A lone tryptophan sits in the strands of this site, beside helices rich in leucine and alanine. The target is an HWE histidine kinase domain-containing protein from an unclassified Methylobacterium, possibly just one domain of it.

Target sequence: MGDTADSVEDYRNRLEGRLRALARTQALLTRTANAGVDLATLVREEIGGQVEHDDQYRLSGPELLLVPKAAEVLTLAVHELATNALKYGALAEPHGRVIIAWTGLL

Starting minibinder, 88 residues: MPLPDSVDLEIEYIRPGDNKRVRIRFRFKIDGNSLRIRVELEYEDNDGVRKGSYDYSFDGFDDDDDSLEEAAEALAAALKAFDRLLNQ

Backbone model:
Amino acid sequence: MGDTADSVEDYRNRLEGRLRALARTQALLTRTANAGVDLATLVREEIGGQVEHDDQYRLSGPELLLVPKAAEVLTLAVHELATNALKYGALAEPHGRVIIAWTGLL
Amino acid sequence: MPLPDSVDLEIEYIRPGDNKRVRIRFRFKIDGNSLRIRVELEYEDNDGVRKGSYDYSFDGFDDDDDSLEEAAEALAAALKAFDRLLNQ
Repeated sequence: MGDTADSVEDYRNRLEGRLRALARTQALLTRTANAGVDLATLVREEIGGQVEHDDQYRLSGPELLLVPKAAEVLTLAVHELATNALKYGALAEPHGRVIIAWTGLL
Repeated sequence: MPLPDSVDLEIEYIRPGDNKRVRIRFRFKIDGNSLRIRVELEYEDNDGVRKGSYDYSFDGFDDDDDSLEEAAEALAAALKAFDRLLNQ
């Protein structure tokens, strides 16, 4: 009984986290009048909430502007990485560090 | 300016519990209504560098169905599989 209720609550928390992440990206799209979302900005929004200090992460990559659908996909991808790989690993401690780098192909 | 055909995003960190160097590479491509995702894990243990990867493909990807949630669940499953691999 308790195990089933805990599993349902855990699922709801994951969904709520995903919806909040998408809402942040929608706010970014609104600010740019649908011109797109800068990838570095998107990553900062998703990772920044996981750190105590901004020096816990470093971003490196070319300037990439994401159309709305690509921004939504990457929002969920980065959110899942932050939630499932980083929160309890590299970013669980104030001294933990992560490097995020990207490239784009035209 | 149009989005490139794909984005290759890499995350690297040191796991605090066992000091494994972990690298996760996320690559996605949107081509019309197709979404392709490749997630790669690379980590170092006592036997050297070990790797894993997962590929997902979603045809008919659009705003009117649950495809974003399906993609998120697939990514979560891949990252949970990576966590199991890291703990072996």

Every structure and change in binding here is computed, and none is measured. Each trial alters the template, the best design so far. Binder residues go by position, while names such as W102 belong to the target.

## Positions 13 and 72

We replace Y with K at strand position 13, which touches L86, A90 and V98, and A with N at helix position 72, which touches R18 and L76. Is predicted binding tighter or looser? Looser. Lysine hydrogen-bonds to the L91 and E93 backbone, asparagine meets E80, and both salt bridges to R18 vanish. Either replacement could be responsible.

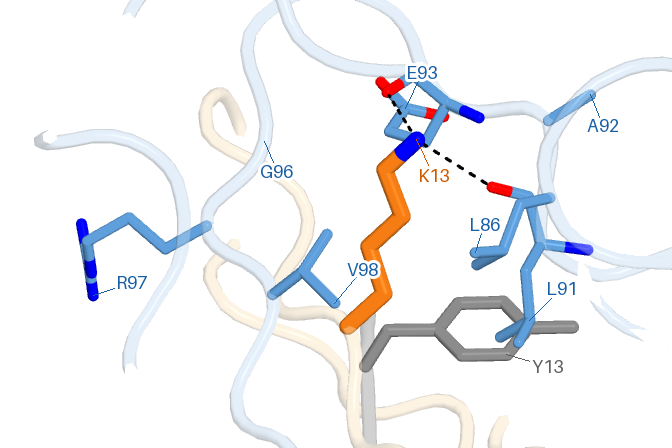
Y to K at position 13, with the old side chain gray, the new orange, and target residues including L86 and V98 blue. Throughout, dashed lines are the polar contacts of just the one model drawn; a bond that most other predictions lack is treated as absent in the text.

## Position 26

In the second strand, F at position 26 rests on L74 and A77. Where does the prediction rank I here? Level with the template. Isoleucine only grazes A77, so the ring seems dispensable.

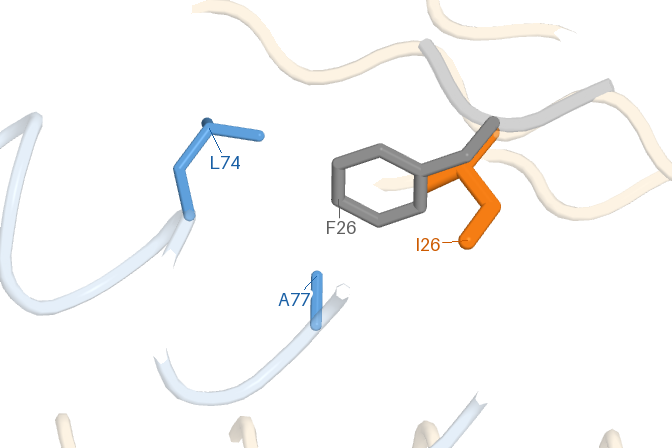
F to I at position 26, with L74 and A77.

## Position 16

P at loop position 16 lies against G89 and E93. Would A improve predicted binding? No, it is a lateral move. Alanine hardly reaches either, suggesting these contacts matter little.

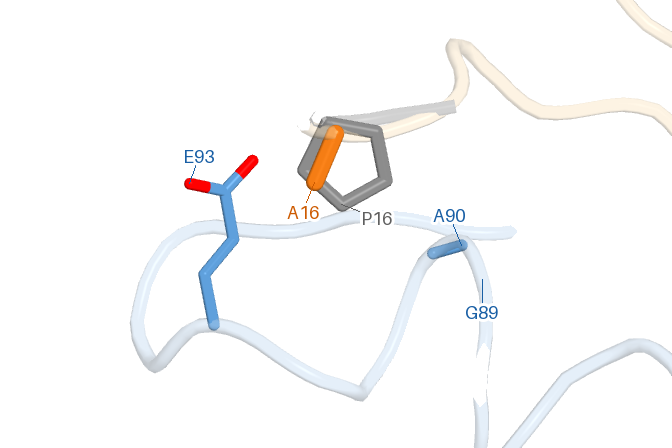
P to A at position 16, with G89 and E93.

## Position 69

E at helix position 69 forms a salt bridge with R18. Does D tighten or loosen modelled binding? Neither. The shorter acid loses the bridge, perhaps tolerably because position 73 also pairs with R18.

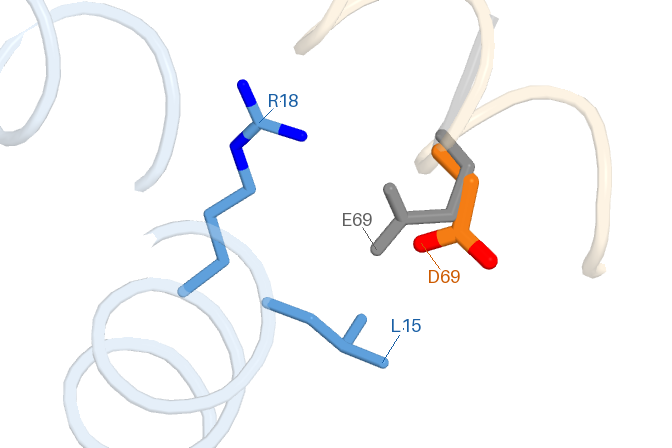
E to D at position 69, with L15 and R18.

## Positions 9 and 80

We change L to I at strand position 9, against I100 and W102, and K to W at helix position 80, near the like-charged R14. How does the pair rank in predicted binding? Below the template. Isoleucine keeps only W102 and tryptophan finds no steady partner. Lost packing may outweigh any relief from repulsion.

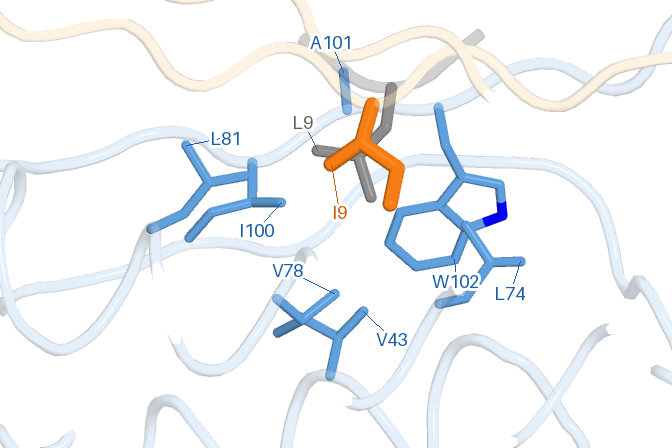
L to I at position 9, with I100 and W102.

## Positions 3 and 33

Two loops change: L to A at position 3, which brushes L65 and V67, and N to D at position 33, which has no lasting target contact. Would this improve predicted binding? Yes, and the pair becomes the template. Alanine also grazes L106 and aspartate has no steady partner, so the contacts leave the gain unexplained.

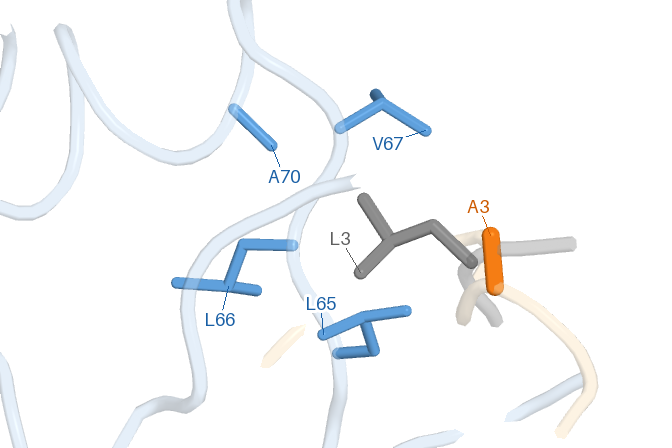
L to A at position 3, with L65 and V67.

## Position 68

L at helix position 68 nestles against E72, V73 and L76. Is W expected to bind more tightly or more loosely? More loosely. It keeps L76 and reaches L22 but leaves E72 and V73, perhaps too bulky for leucine's place.

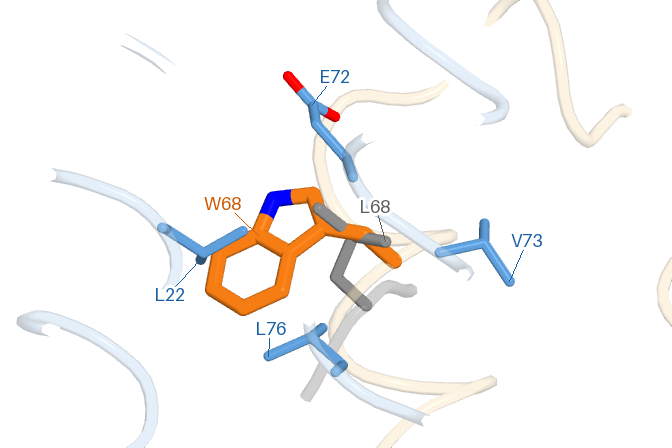
L to W at position 68, with L22, E72, V73 and L76.

## Position 12

E at strand position 12 makes a backbone hydrogen bond with I99. Where does W fall in predicted binding? Below the template. The bond survives and the ring adds packing on I99, so these contacts do not explain the drop.

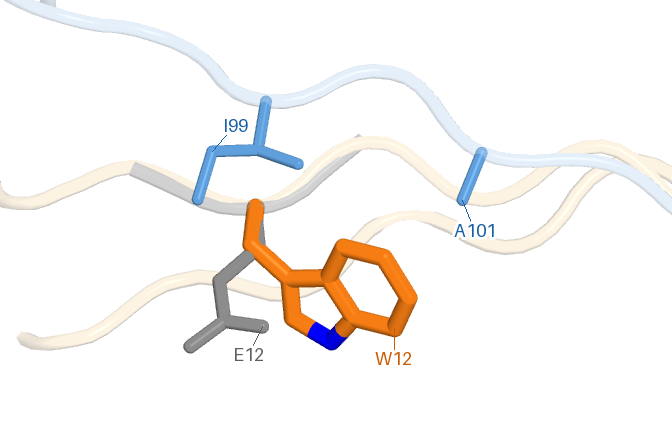
E to W at position 12, with I99 and A101.

## Positions 6 and 7

In the first strand we change S to A at position 6, backbone-bonded to L105, and V to Y at position 7, now touching L74. Is this a predicted improvement? Yes, and both enter the template. Alanine keeps the bond and packs against L105, while tyrosine spans L64, L66, A70 and L74. Broader hydrophobic coverage probably helps, though the credit cannot be divided.

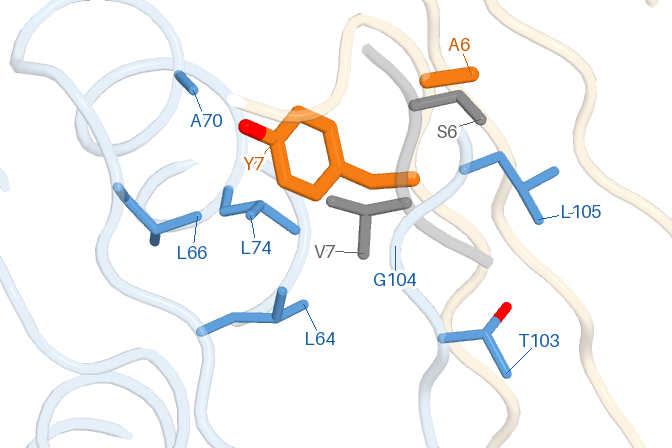
S to A at position 6 and V to Y at position 7, with L64, L66, A70, L74 and L105.

## Position 12 again

Now we change E to P at position 12, where the backbone pairs with I99. Is computed binding tighter or looser? Far looser, and no reliable pose emerges. Proline lacks an amide hydrogen and probably disrupts the strand pairing.

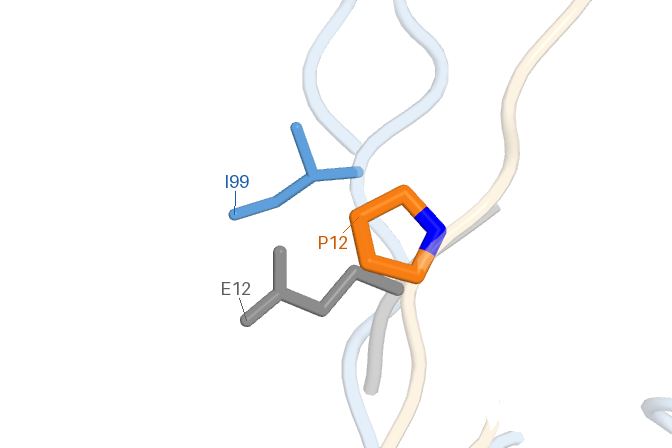
E to P at position 12, with I99.

## Position 75

L at helix position 75 contacts A77 and E80. How does F rank in the prediction? Alongside the template. The ring adds V73 and L76, so more contact need not mean better predicted binding.

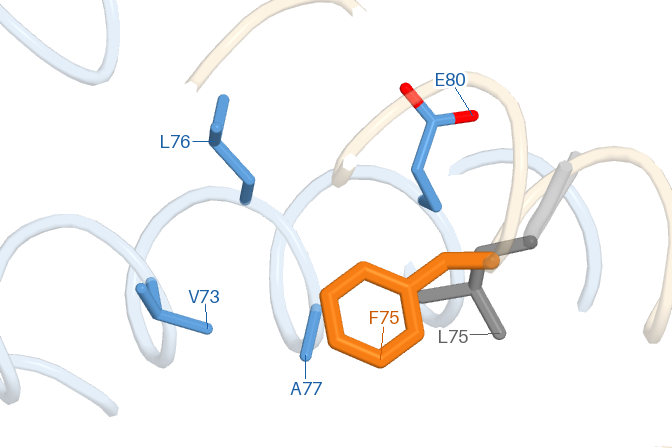
L to F at position 75, with V73, L76, A77 and E80.

## Position 73

E at helix position 73 forms salt bridges with R14 and R18. Would Y improve modelled binding? No, it is a setback. Tyrosine holds no steady contact, and the two arginines likely need a negative partner here.

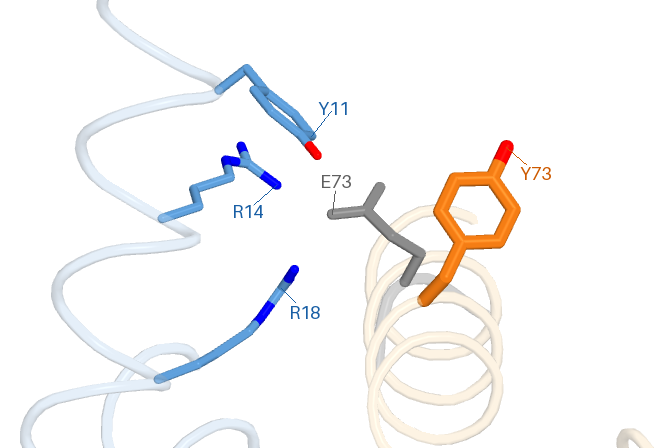
E to Y at position 73, with R14 and R18.

## Positions 7 and 76

We change Y to V at position 7, which covers L64, L66, A70 and L74, and A to D at helix position 76, which skims R18, E80 and N84. Is predicted binding tighter or looser? Looser. Valine retains only L74, while aspartate pairs with R14 but approaches the negative E80. Lost packing or repulsion could be the cause.

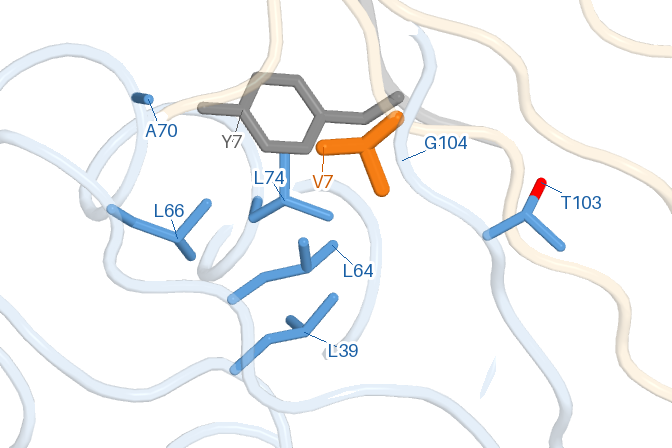
Y to V at position 7, with L64, L66, A70 and L74.

## Position 30

In the second strand, I at position 30 touches K69 and A70. Where is W predicted to rank? Above the template, which it replaces. Tryptophan lies on A70 and V73, and its broad ring probably suits these small hydrophobic side chains.

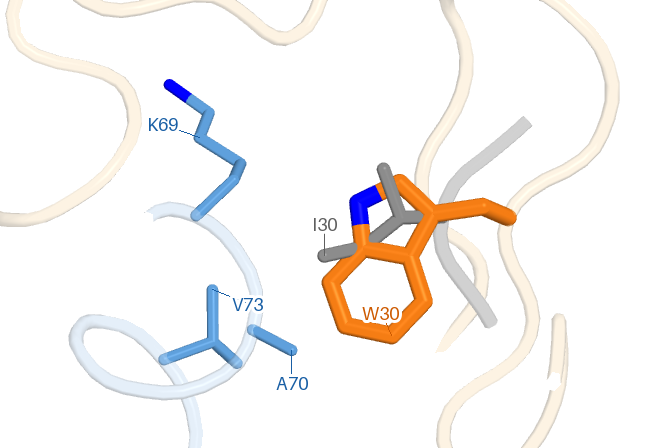
I to W at position 30, with K69, A70 and V73.

## Positions 8 and 30

We change D to L at strand position 8, backbone-bonded to T103, and W to V at position 30, against A70 and V73. Does predicted binding improve? No, it slips. Leucine keeps the bond and adds L105, but valine loses steady contact and position 5 loses its bond to L105. The missing ring is a plausible cause, though not isolated.

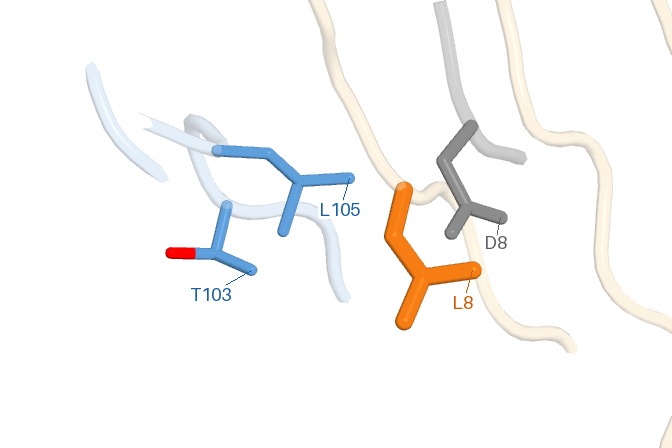
D to L at position 8, with T103 and L105.

## Positions 26 and 72

We change F to V at position 26, now on A77 and L81, and A to K at position 72, against R18 and L76. Is the expected grip tighter or looser? Much looser. Valine keeps only L81, and lysine holds L76 and bridges to E72. A long positive side chain may fit poorly near R18, but either replacement could contribute.

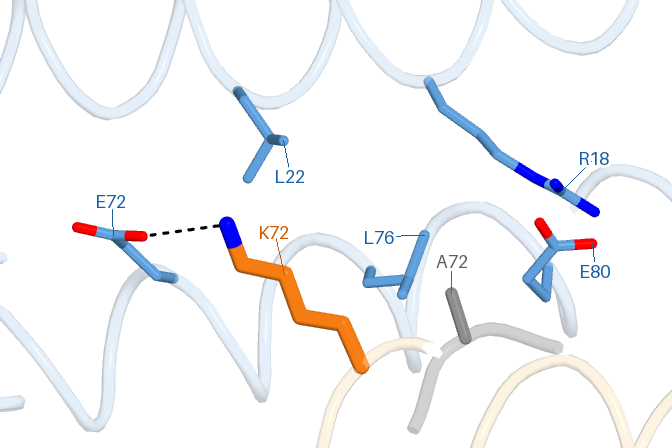
A to K at position 72, with R18, E72 and L76.

## Positions 13 and 69

We change Y to Q at position 13, on L86, A90 and V98, and E to P at position 69, now just brushing Y11. How does the prediction rank this pair? Far below the template. Glutamine touches A85 and bonds to the A90 backbone, while proline has no stable contact. Lost aromatic packing, a distorted helix or both may be responsible.

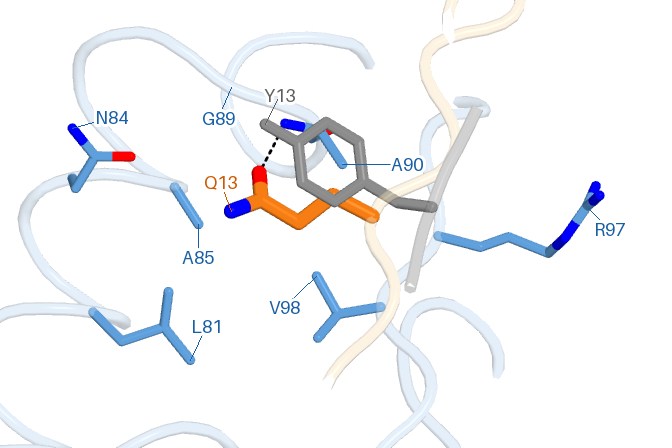
Y to Q at position 13, with A85, A90 and V98.

## Position 76

A at position 76 lightly touches R18, E80 and N84. Would D alone improve predicted binding? No, it is a sideways step, and the template stays. A salt bridge to R14 and a hydrogen bond to N84 may be offset by repulsion from E80. This suggests that the earlier drop with this replacement came from losing tyrosine at position 7.

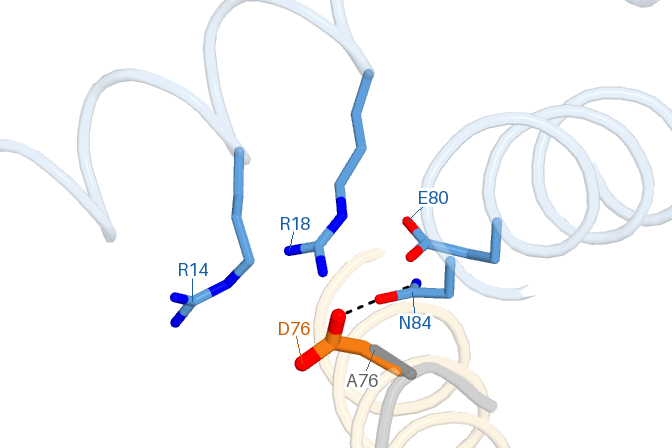
A to D at position 76, with R14, E80 and N84.

## What the target wants

The best design carries A at positions 3 and 6, Y at 7, W at 30 and D at 33. It is predicted to bind far better than the start, with a confidently modelled interface.

Final sequence: MPAPDAYDLEIEYIRPGDNKRVRIRFRFKWDGDSLRIRVELEYEDNDGVRKGSYDYSFDGFDDDDDSLEEAAEALAAALKAFDRLLNQ

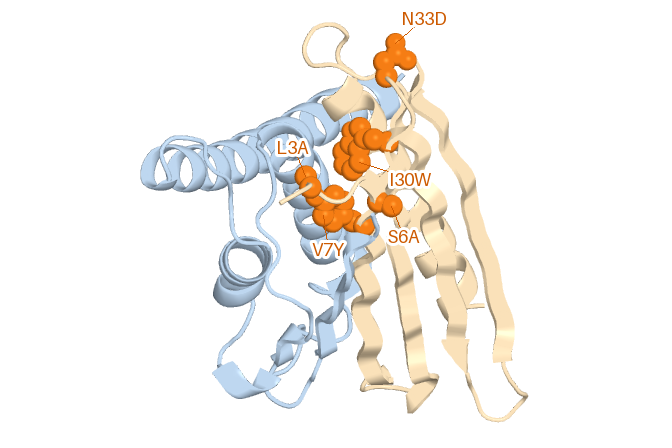
The final complex, with the target pale blue, the binder pale orange and the changed side chains as orange spheres.

The predictions favor an unbroken binder strand from positions 5 to 12, backbone-paired with L105, T103, A101 and I99. They favor aromatic rings at 7 and 30 over the hydrophobic patch around A70, leucine at 68 against V73 and L76, and glutamate at 73 between R14 and R18. Leucine at 9, tyrosine at 13 and alanine at 72 look worth keeping, although they change only in paired replacements.

Positions 16, 26, 69, 75 and 76 each tolerate the single replacement tried. The predictions argue against proline or tryptophan at 12, tryptophan at 68 and giving up the charge at 73, and they warrant caution over proline in the helix.